Nanobody changes along a helical face of PilT

The target was the twitching motility protein PilT from Chloroflexota, or possibly one domain of it: MTNKGKFVLDTNVIVSAVLMKKSVARQAFDTASQTGDILLSTDVIDELQEVLSRPAFDRYVDEEDRIKFLALLVKESTLIEISEKVTECRDPKDDKFLELAVNGKADLIISGDKDLQVLHPFRGIDILSPREFLDKPS

The starting design was a 117-residue nanobody: QVQLQESGGGLVQAGGSLRLSCAASGSTFSILIMGWYRQAPGKQRELVAVILRSRTWYADSVKGRFTISRDNAKNTVYLQMDSLRPEDTAVYYCNAGLRNGIRQDYWGQGTQVTVSS

Modelled complex:
């Protein structure tokens, strides 16, 4: 594999990857990090920090380990500064993933959210579920 | 470009304390994340502590004993190391990660910390 892709993963994919080591989300996360660059923005990092700090997830993975995962993800990811705003999603909170992908010139958004998937392709950017991403020939 | 200079390493008895400093110079407004790594002889370099804005993360082996902090006015990150143990002996490296679509990390030259029993 000689080509590196630029990938955006929505918050639910990343959170699921942290909590469930044998999930499709974890496989997609691992594949994306091994074959390309995961993109992040400060807005996405802030949301990940907020969500991964929730006590409800303590029954799956200790909070310290969830936050350690986030620290390593941020260290290994490509940080993108947002200059162009995007307003397209029914839920405005999801616009940050489109913004990240546009500003970072992503090849692909990996999301199980049907509200994002219906926008595929968005300005030439593919939007695939984790399963669809894993099923692509590389 | 960013240049990182560590200081504060040295020889200390077990149970003692050291404070490492890492001063950043150059285009420091681009720095988003800073951290400390360490490498003991014959081992791989490992993450010790990371700071992003006001959020901090620590390796389990140092949690409760080490504290990372950042003074943005001085572009300096600190690692306060308390209750030092011989297994903390290593070269400690400062690291800075950038923003604006650049994945390049900057590293200091390292400072030796030796903890005697």
């Amino acid at each position: 594999m000689t080509n590196k892709g630029k990938f955006v993963l929505d918050t639910n994919v990343i959170v699921s990857a942290v909590l469930m080591k044998k999930s499709v989300a974890r496989q997609a996360f691992d594949t994306a990090s091994q074959t390309g660059d995961i993109l992040l923005s400060t807005d996405v990092i802030d949301e990940l920090q907020e969500v991964l700090s929730r006590p409800a997830f303590d029954r799956y993975v200790d909070e310290e380990d969830r936050i350690k995962f986030l620290a390593l993800l941020v260290k290994e990811s490509t940080l993108i500064e947002i200059s162009e705003k995007v307003t397209e999603c029914r839920d405005p909170k999801d616009d940050k993933f489109l913004e990240l992908a546009v500003n970072g010139k992503a090849d692909l958004i990996i999301s199980g959210d049907k509200d994002l998937q219906v926008l595929h392709p968005f300005r030439g950017i593919d939007i695939l579920s984790p399963r669809e991403f894993l099923d692509k020939p590389s | 470009q960013v240049q990182l200079q560590e200081s504060g390493g040295g020889l200390v008895q077990a149970g003692g304390s050291l404070r490492l400093s890492c001063a950043a110079s150059g285009s420091t407004f681009s720095i988003l994340i800073m951290g400390w790594y360490r490498q003991a002889p014959g081992k791989q370099r490992e993450l010790v502590a990371v700071i992003l804005r006001s959020r901090t993360w620590y390796a389990d082996s140092v949690k409760g004993r080490f504290t990372i902090s950042r003074d943005n006015a001085k572009n300096t990150v600190y690692l306060q190391m308390d209750s030092l143990r011989p297994e903390d002996t290593a070269v400690y490296y400062c690291n800075a990660g950038l923003r604006n679509g650049i994945r390049q990390d900057y590293w200091g030259q390292g400072t030796q910390v030796t903890v005697s029993s």

The site on the target comprised a helix carrying Thr42, Ile45, Asp46 and Gln49, a second running from Glu63 to Lys75, and the following loop out to Glu81. Numbering is sequential along each chain, with no antibody scheme. Changed residues are always the nanobody's, and the partners they touch are the target's. All structures and outcomes were computed, so any gain or loss in binding is a prediction, not a measurement.

The first mutant combined Leu98Ile and Asp105Tyr in CDR3. Leu98 only grazed the target's Leu79, while Asp105 formed a salt bridge with Lys75. It scored below the start and could not be placed reliably. Removing the lysine's charged partner was a plausible cause.

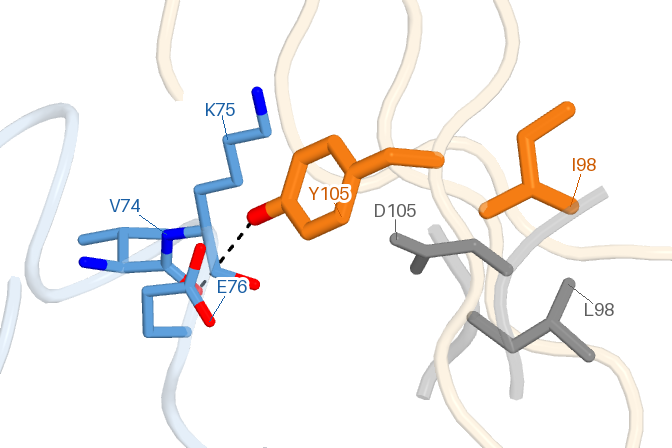
Asp105Tyr and Leu98Ile near the target's Val74, Lys75 and Glu76, with old side chains gray, new ones orange and target residues blue. Only one of the repeated predictions is pictured each time, with dashes for its possible hydrogen bonds; a bond that most other predictions lack is treated as absent in the text.

Leu52Thr and Arg103Asn came next. Leu52, in CDR2, rested against Ile45, and Arg103, in CDR3, made salt bridges with Asp37 and Glu76 and a hydrogen bond to the Glu76 backbone. The mutant ranked lower, with an uncertain pose. Either the smaller hydrophobic surface or the missing charge could have been responsible.

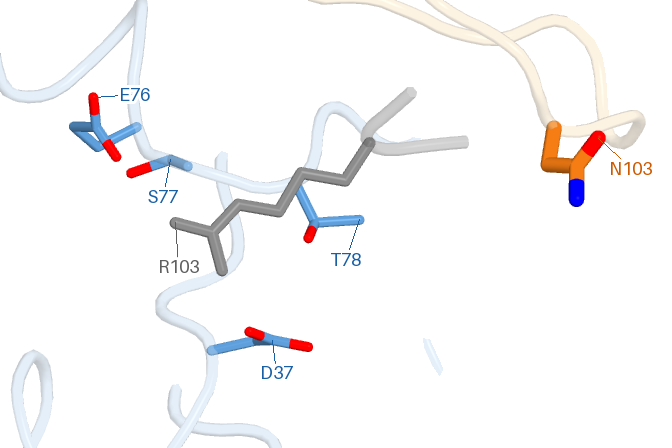
Arg103Asn, laid onto the earlier pose, near the target's Asp37 and Glu76.

Arg103Phe replaced the same arginine, alongside Ile33Ser, which shortened a CDR1 side chain lying against Val74. This pair scored below the start and gave no dependable complex. An aromatic ring cannot balance acidic partners, although serine may also have offered Val74 too little.

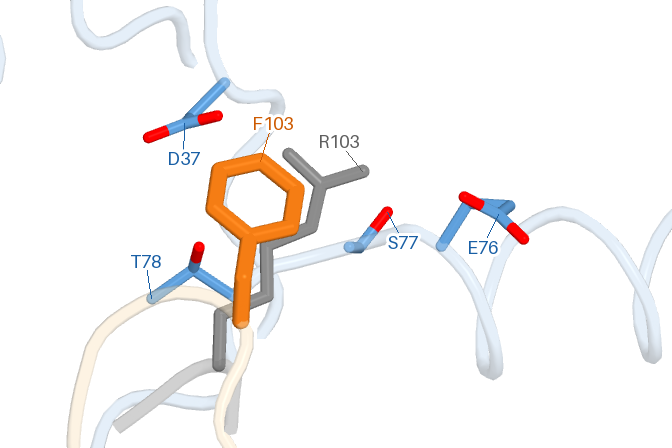
Arg103Phe, laid onto the earlier pose, near the target's Asp37 and Glu76.

Ile33Thr revisited that Val74 contact, together with Arg55Lys in CDR2, where the arginine leaned on Gln49. The mutant ranked higher and became the running best. The pose shifted: Thr33 met Val74 and Lys75, and Lys55 lay along Ile67 and made a salt bridge with Glu63. The nanobody's Val50 reached Ala71 and its Trp57 traded Ile67 for Lys68 and a hydrogen bond to Asp65, while its Leu52 left Ile45. The gain probably reflected this whole reseating.

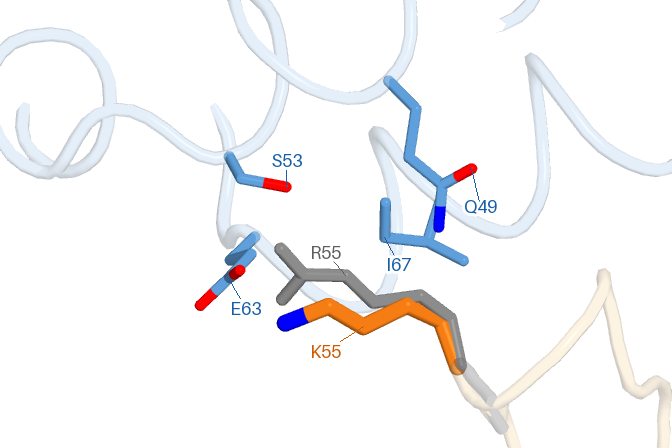
Arg55Lys, with the old binder laid onto the new pose, near the target's Gln49, Glu63 and Ile67.

On that background came Leu32Phe, Trp57Asn and Leu98Ile. Leu32 in CDR1 contacted Val74 and Leu79, Trp57 covered Glu64 and Lys68 while bonding to Asp65, and Leu98 brushed Leu79. The result fell far below the running best, with no trustworthy pose. Losing the broad indole ring was an obvious suspect, but was not tested alone.

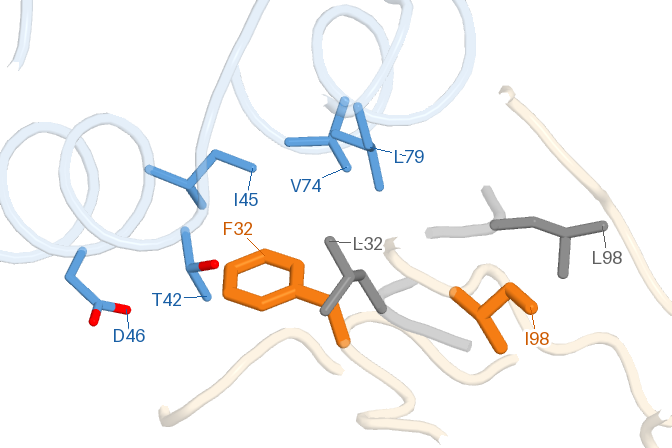
Leu32Phe and Leu98Ile near the target's Ile45, Val74 and Leu79.

Another mutant brought together Arg53Lys, Asn95Gln and Gly97Val. Arg53 in CDR2 paired with Asp46, while at the base of CDR3 Asn95 lay against Lys75 and Gly97 scarcely reached it. It scored above the running best, and all three changes were kept. Lys53 preserved the salt bridge and added contact with Gln49, Gln95 stayed on Lys75, and Val97 nestled against Val74 and Lys75. The nanobody's Asp105 also settled against that lysine. Giving a glycine position a hydrophobic side chain likely helped, though the credit was shared.

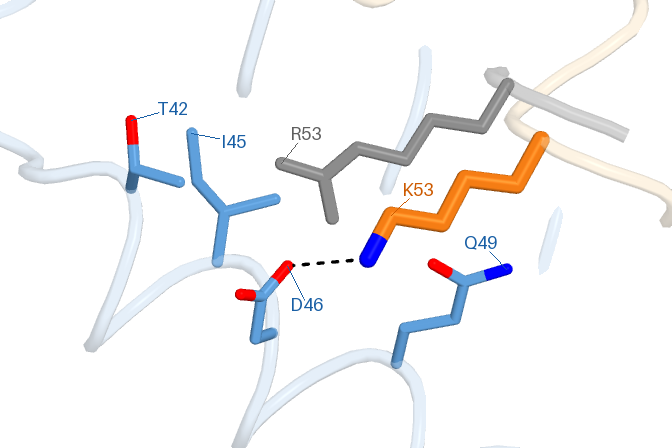
Arg53Lys near the target's Asp46 and Gln49.

Leu32Ile was then paired with Gly101Tyr. Leu32 sat against Val74 and Leu79, and Gly101 in CDR3 skimmed Leu79 and Ile80. The mutant ranked about level and was not kept. Ile32 only brushed the leucine's partners and Tyr101 hardly reached Leu79, so the added ring apparently buried little here.

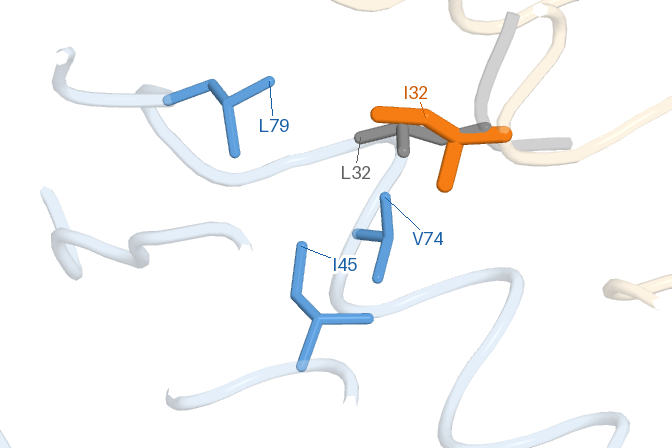
Leu32Ile near the target's Ile45, Val74 and Leu79.

Lys55Asn and Gly101Asn replaced the lysine spanning Ile67 and Glu63 and the glycine near Leu79 and Ile80. The mutant ranked far lower, and its placement was unreliable. Short, neutral asparagine could probably supply neither the reach nor the charge of Lys55.

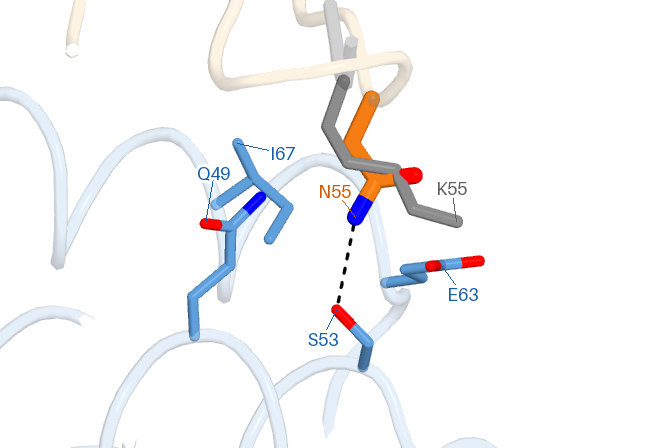
Lys55Asn near the target's Glu63 and Ile67.

Leu32Ser, Val50Leu and Gly101His altered the contact with Val74 and Leu79, the CDR2 contact with Ala71, and the same lightly engaged glycine. Together they scored far below the running best, without a credible pose. Serine may have removed useful hydrophobic surface, or leucine may have crowded the helix at Ala71.

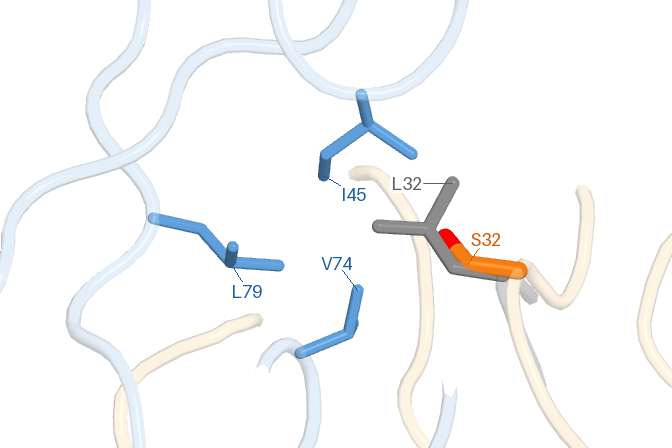
Leu32Ser, laid onto the earlier pose, near the target's Ile45, Val74 and Leu79.

Lys55Arg and Arg103Lys exchanged basic residues. Lys55 held Glu63 and Ile67, and Arg103 by now only bonded to the Glu76 backbone. The ranking was essentially unchanged, and the running best stood. Arg55 kept both partners, suggesting that either long cation suited this pose, while Lys103 had no stable contact. The nanobody's Gln104 and Trp107 gained Thr78 and Lys75, respectively, as its Leu32 and Arg99 lost Val74 and Thr42.

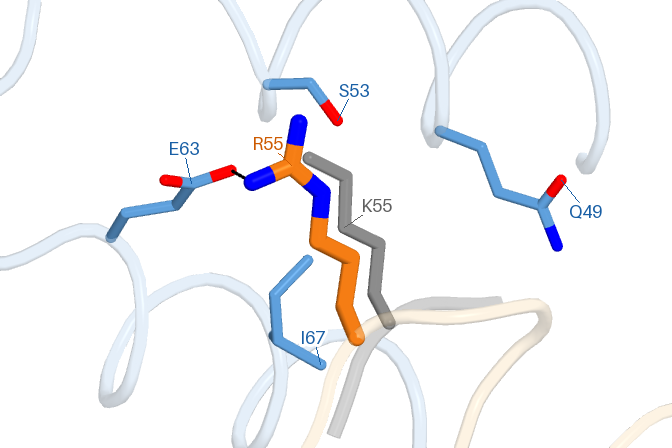
Lys55Arg near the target's Glu63 and Ile67.

Thr56Ala in CDR2 and Asn100Val in CDR3 changed residues that merely grazed Glu64 and Glu81, respectively. The mutant scored about the same and was set aside. Ala56 still skimmed Glu64, Val100 brushed Leu79, and the nanobody's Leu52 lost touch with Ala71. Both changed positions seemed peripheral.

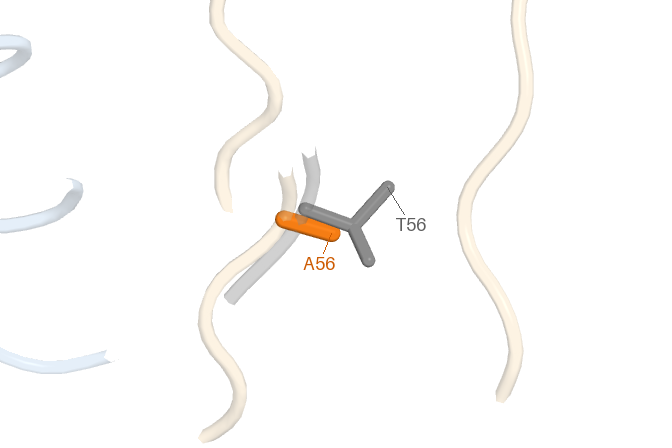
Thr56Ala, with no target residue close enough to be drawn.

Gly101Tyr returned with Arg99Asn. Arg99 lay against Thr42 and hydrogen-bonded to it, and Gly101 still only skimmed Leu79 and Ile80. This combination ranked higher and became the running best. Asn99 made just glancing contact with Thr42 and Leu79, but Tyr101 now spread across Leu79, Ile80 and Glu81. Covering that loop likely outweighed the lost hydrogen bond, though the same tyrosine had brought no gain with Leu32Ile, so context evidently mattered.

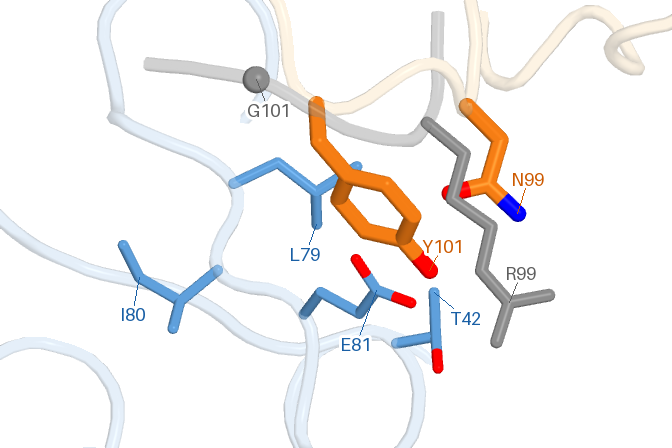
Gly101Tyr and Arg99Asn near the target's Thr42, Leu79, Ile80 and Glu81.

Lys53Thr and Tyr101Arg followed, replacing the lysine that engaged Asp46 and Gln49 and the ring lying over Leu79 to Glu81. The mutant scored far below the running best. Thr53 hydrogen-bonded to Gln49, Arg101 formed a salt bridge with Glu81, and the nanobody's Leu32 closed on Leu79. These contacts apparently could not repay the loss of the Asp46 pairing and the aromatic cover.

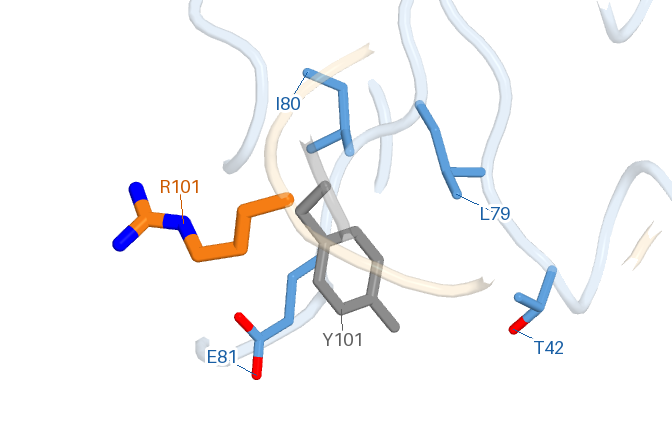
Tyr101Arg near the target's Leu79, Ile80 and Glu81.

Leu52Phe, Asn99Arg and Tyr101Phe were tried together. Leu52 rested on Gln49 and Leu70, Asn99 brushed Thr42 and Leu79, and Tyr101 covered the loop. The mutant ranked roughly even and was not adopted. Phe101 kept the loop contacts, suggesting that the hydroxyl was dispensable, and Arg99 only grazed Thr42. Phe52 added Ala71 and the nanobody's Lys53 gained a hydrogen bond to Gln49, but its Val50 lost Ala71 and its Thr33 lost Val74, perhaps cancelling the benefit.

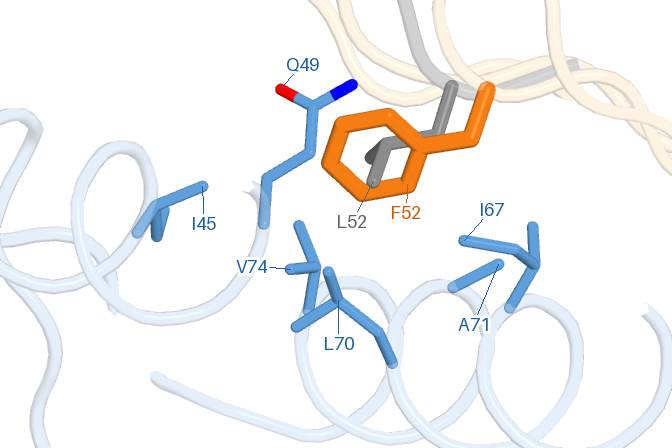
Leu52Phe near the target's Gln49, Leu70 and Ala71.

Leu32Ile, Lys53Leu and Tyr101Glu changed a leucine now only brushing Val74 and Leu79, the lysine at Asp46 and Gln49, and the tyrosine on the loop. The mutant ranked far lower, with no reliable structure for the complex. Losing the charge pair while putting an acid near Glu81 was the likelier explanation, since Ile32 had been tolerated before.

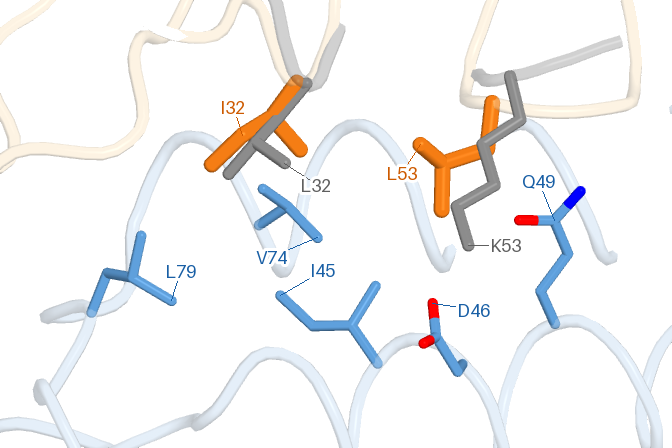
Lys53Leu and Leu32Ile, laid onto the earlier pose, near the target's Ile45, Asp46 and Gln49.

Leu32Ile was also combined with Leu52Met. Leu32 had only slight contact with Val74 and Leu79, while Leu52 lay against Gln49 and Leu70. The mutant scored above the running best and replaced it. Ile32 now rested on Ile45, and Met52 kept both partners while adding a backbone hydrogen bond to Gln49. Flexible methionine may have let CDR2 settle more closely, though the two effects were not separated.

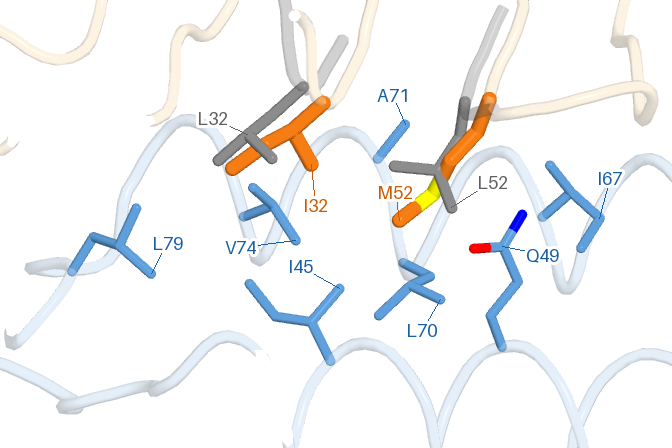
Leu52Met and Leu32Ile near the target's Ile45, Gln49 and Leu70.

This was the best design overall, ranking far higher than the start and with a confidently predicted interface. It carried Leu32Ile, Ile33Thr, Leu52Met, Arg53Lys, Arg55Lys, Asn95Gln, Gly97Val, Arg99Asn and Gly101Tyr: QVQLQESGGGLVQAGGSLRLSCAASGSTFSIITMGWYRQAPGKQRELVAVIMKSKTWYADSVKGRFTISRDNAKNTVYLQMDSLRPEDTAVYYCQAVLNNYIRQDYWGQGTQVTVSS

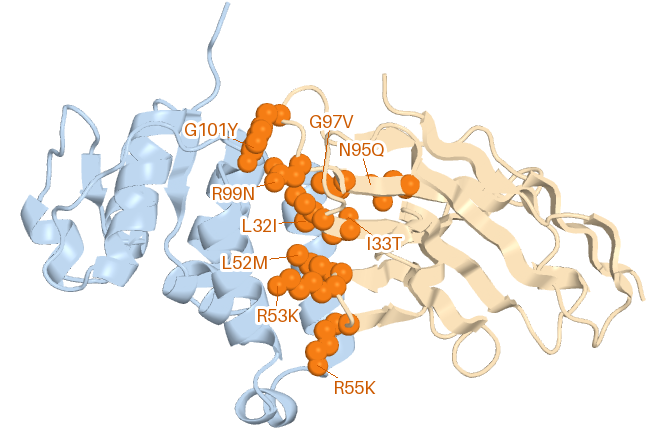
The final complex, with the target pale blue, the nanobody pale orange and side chains that differ from the start as orange spheres.

The predictions favored a hydrophobic centre edged with charge. On the nanobody, that meant aliphatic Ile32 against the target's Ile45, compact Thr33 and Val50 at Ala71, Met52 over Gln49 and Leu70, and Val97 against Val74 and Lys75. Around these they favored a long basic residue at 55 for Glu63 and Ile67, Trp57 over Glu64 and Lys68, and Gln95 and acidic Asp105 at Lys75. Lysine was favored at 53, although in the final model it lay against Gln49 without the Asp46 salt bridge. The target's loop was best covered by tyrosine or phenylalanine at 101, with the nanobody's Gln104 bonding to the backbone of Val74, Ser77 and Leu79.

The predictions disfavored mutants that removed the charge at 53, 55, 103 or 105, put small polar residues at 32, 52 or 57, or replaced the ring at 101 with a charged side chain. Every change was made in combination, so these preferences remain inferences.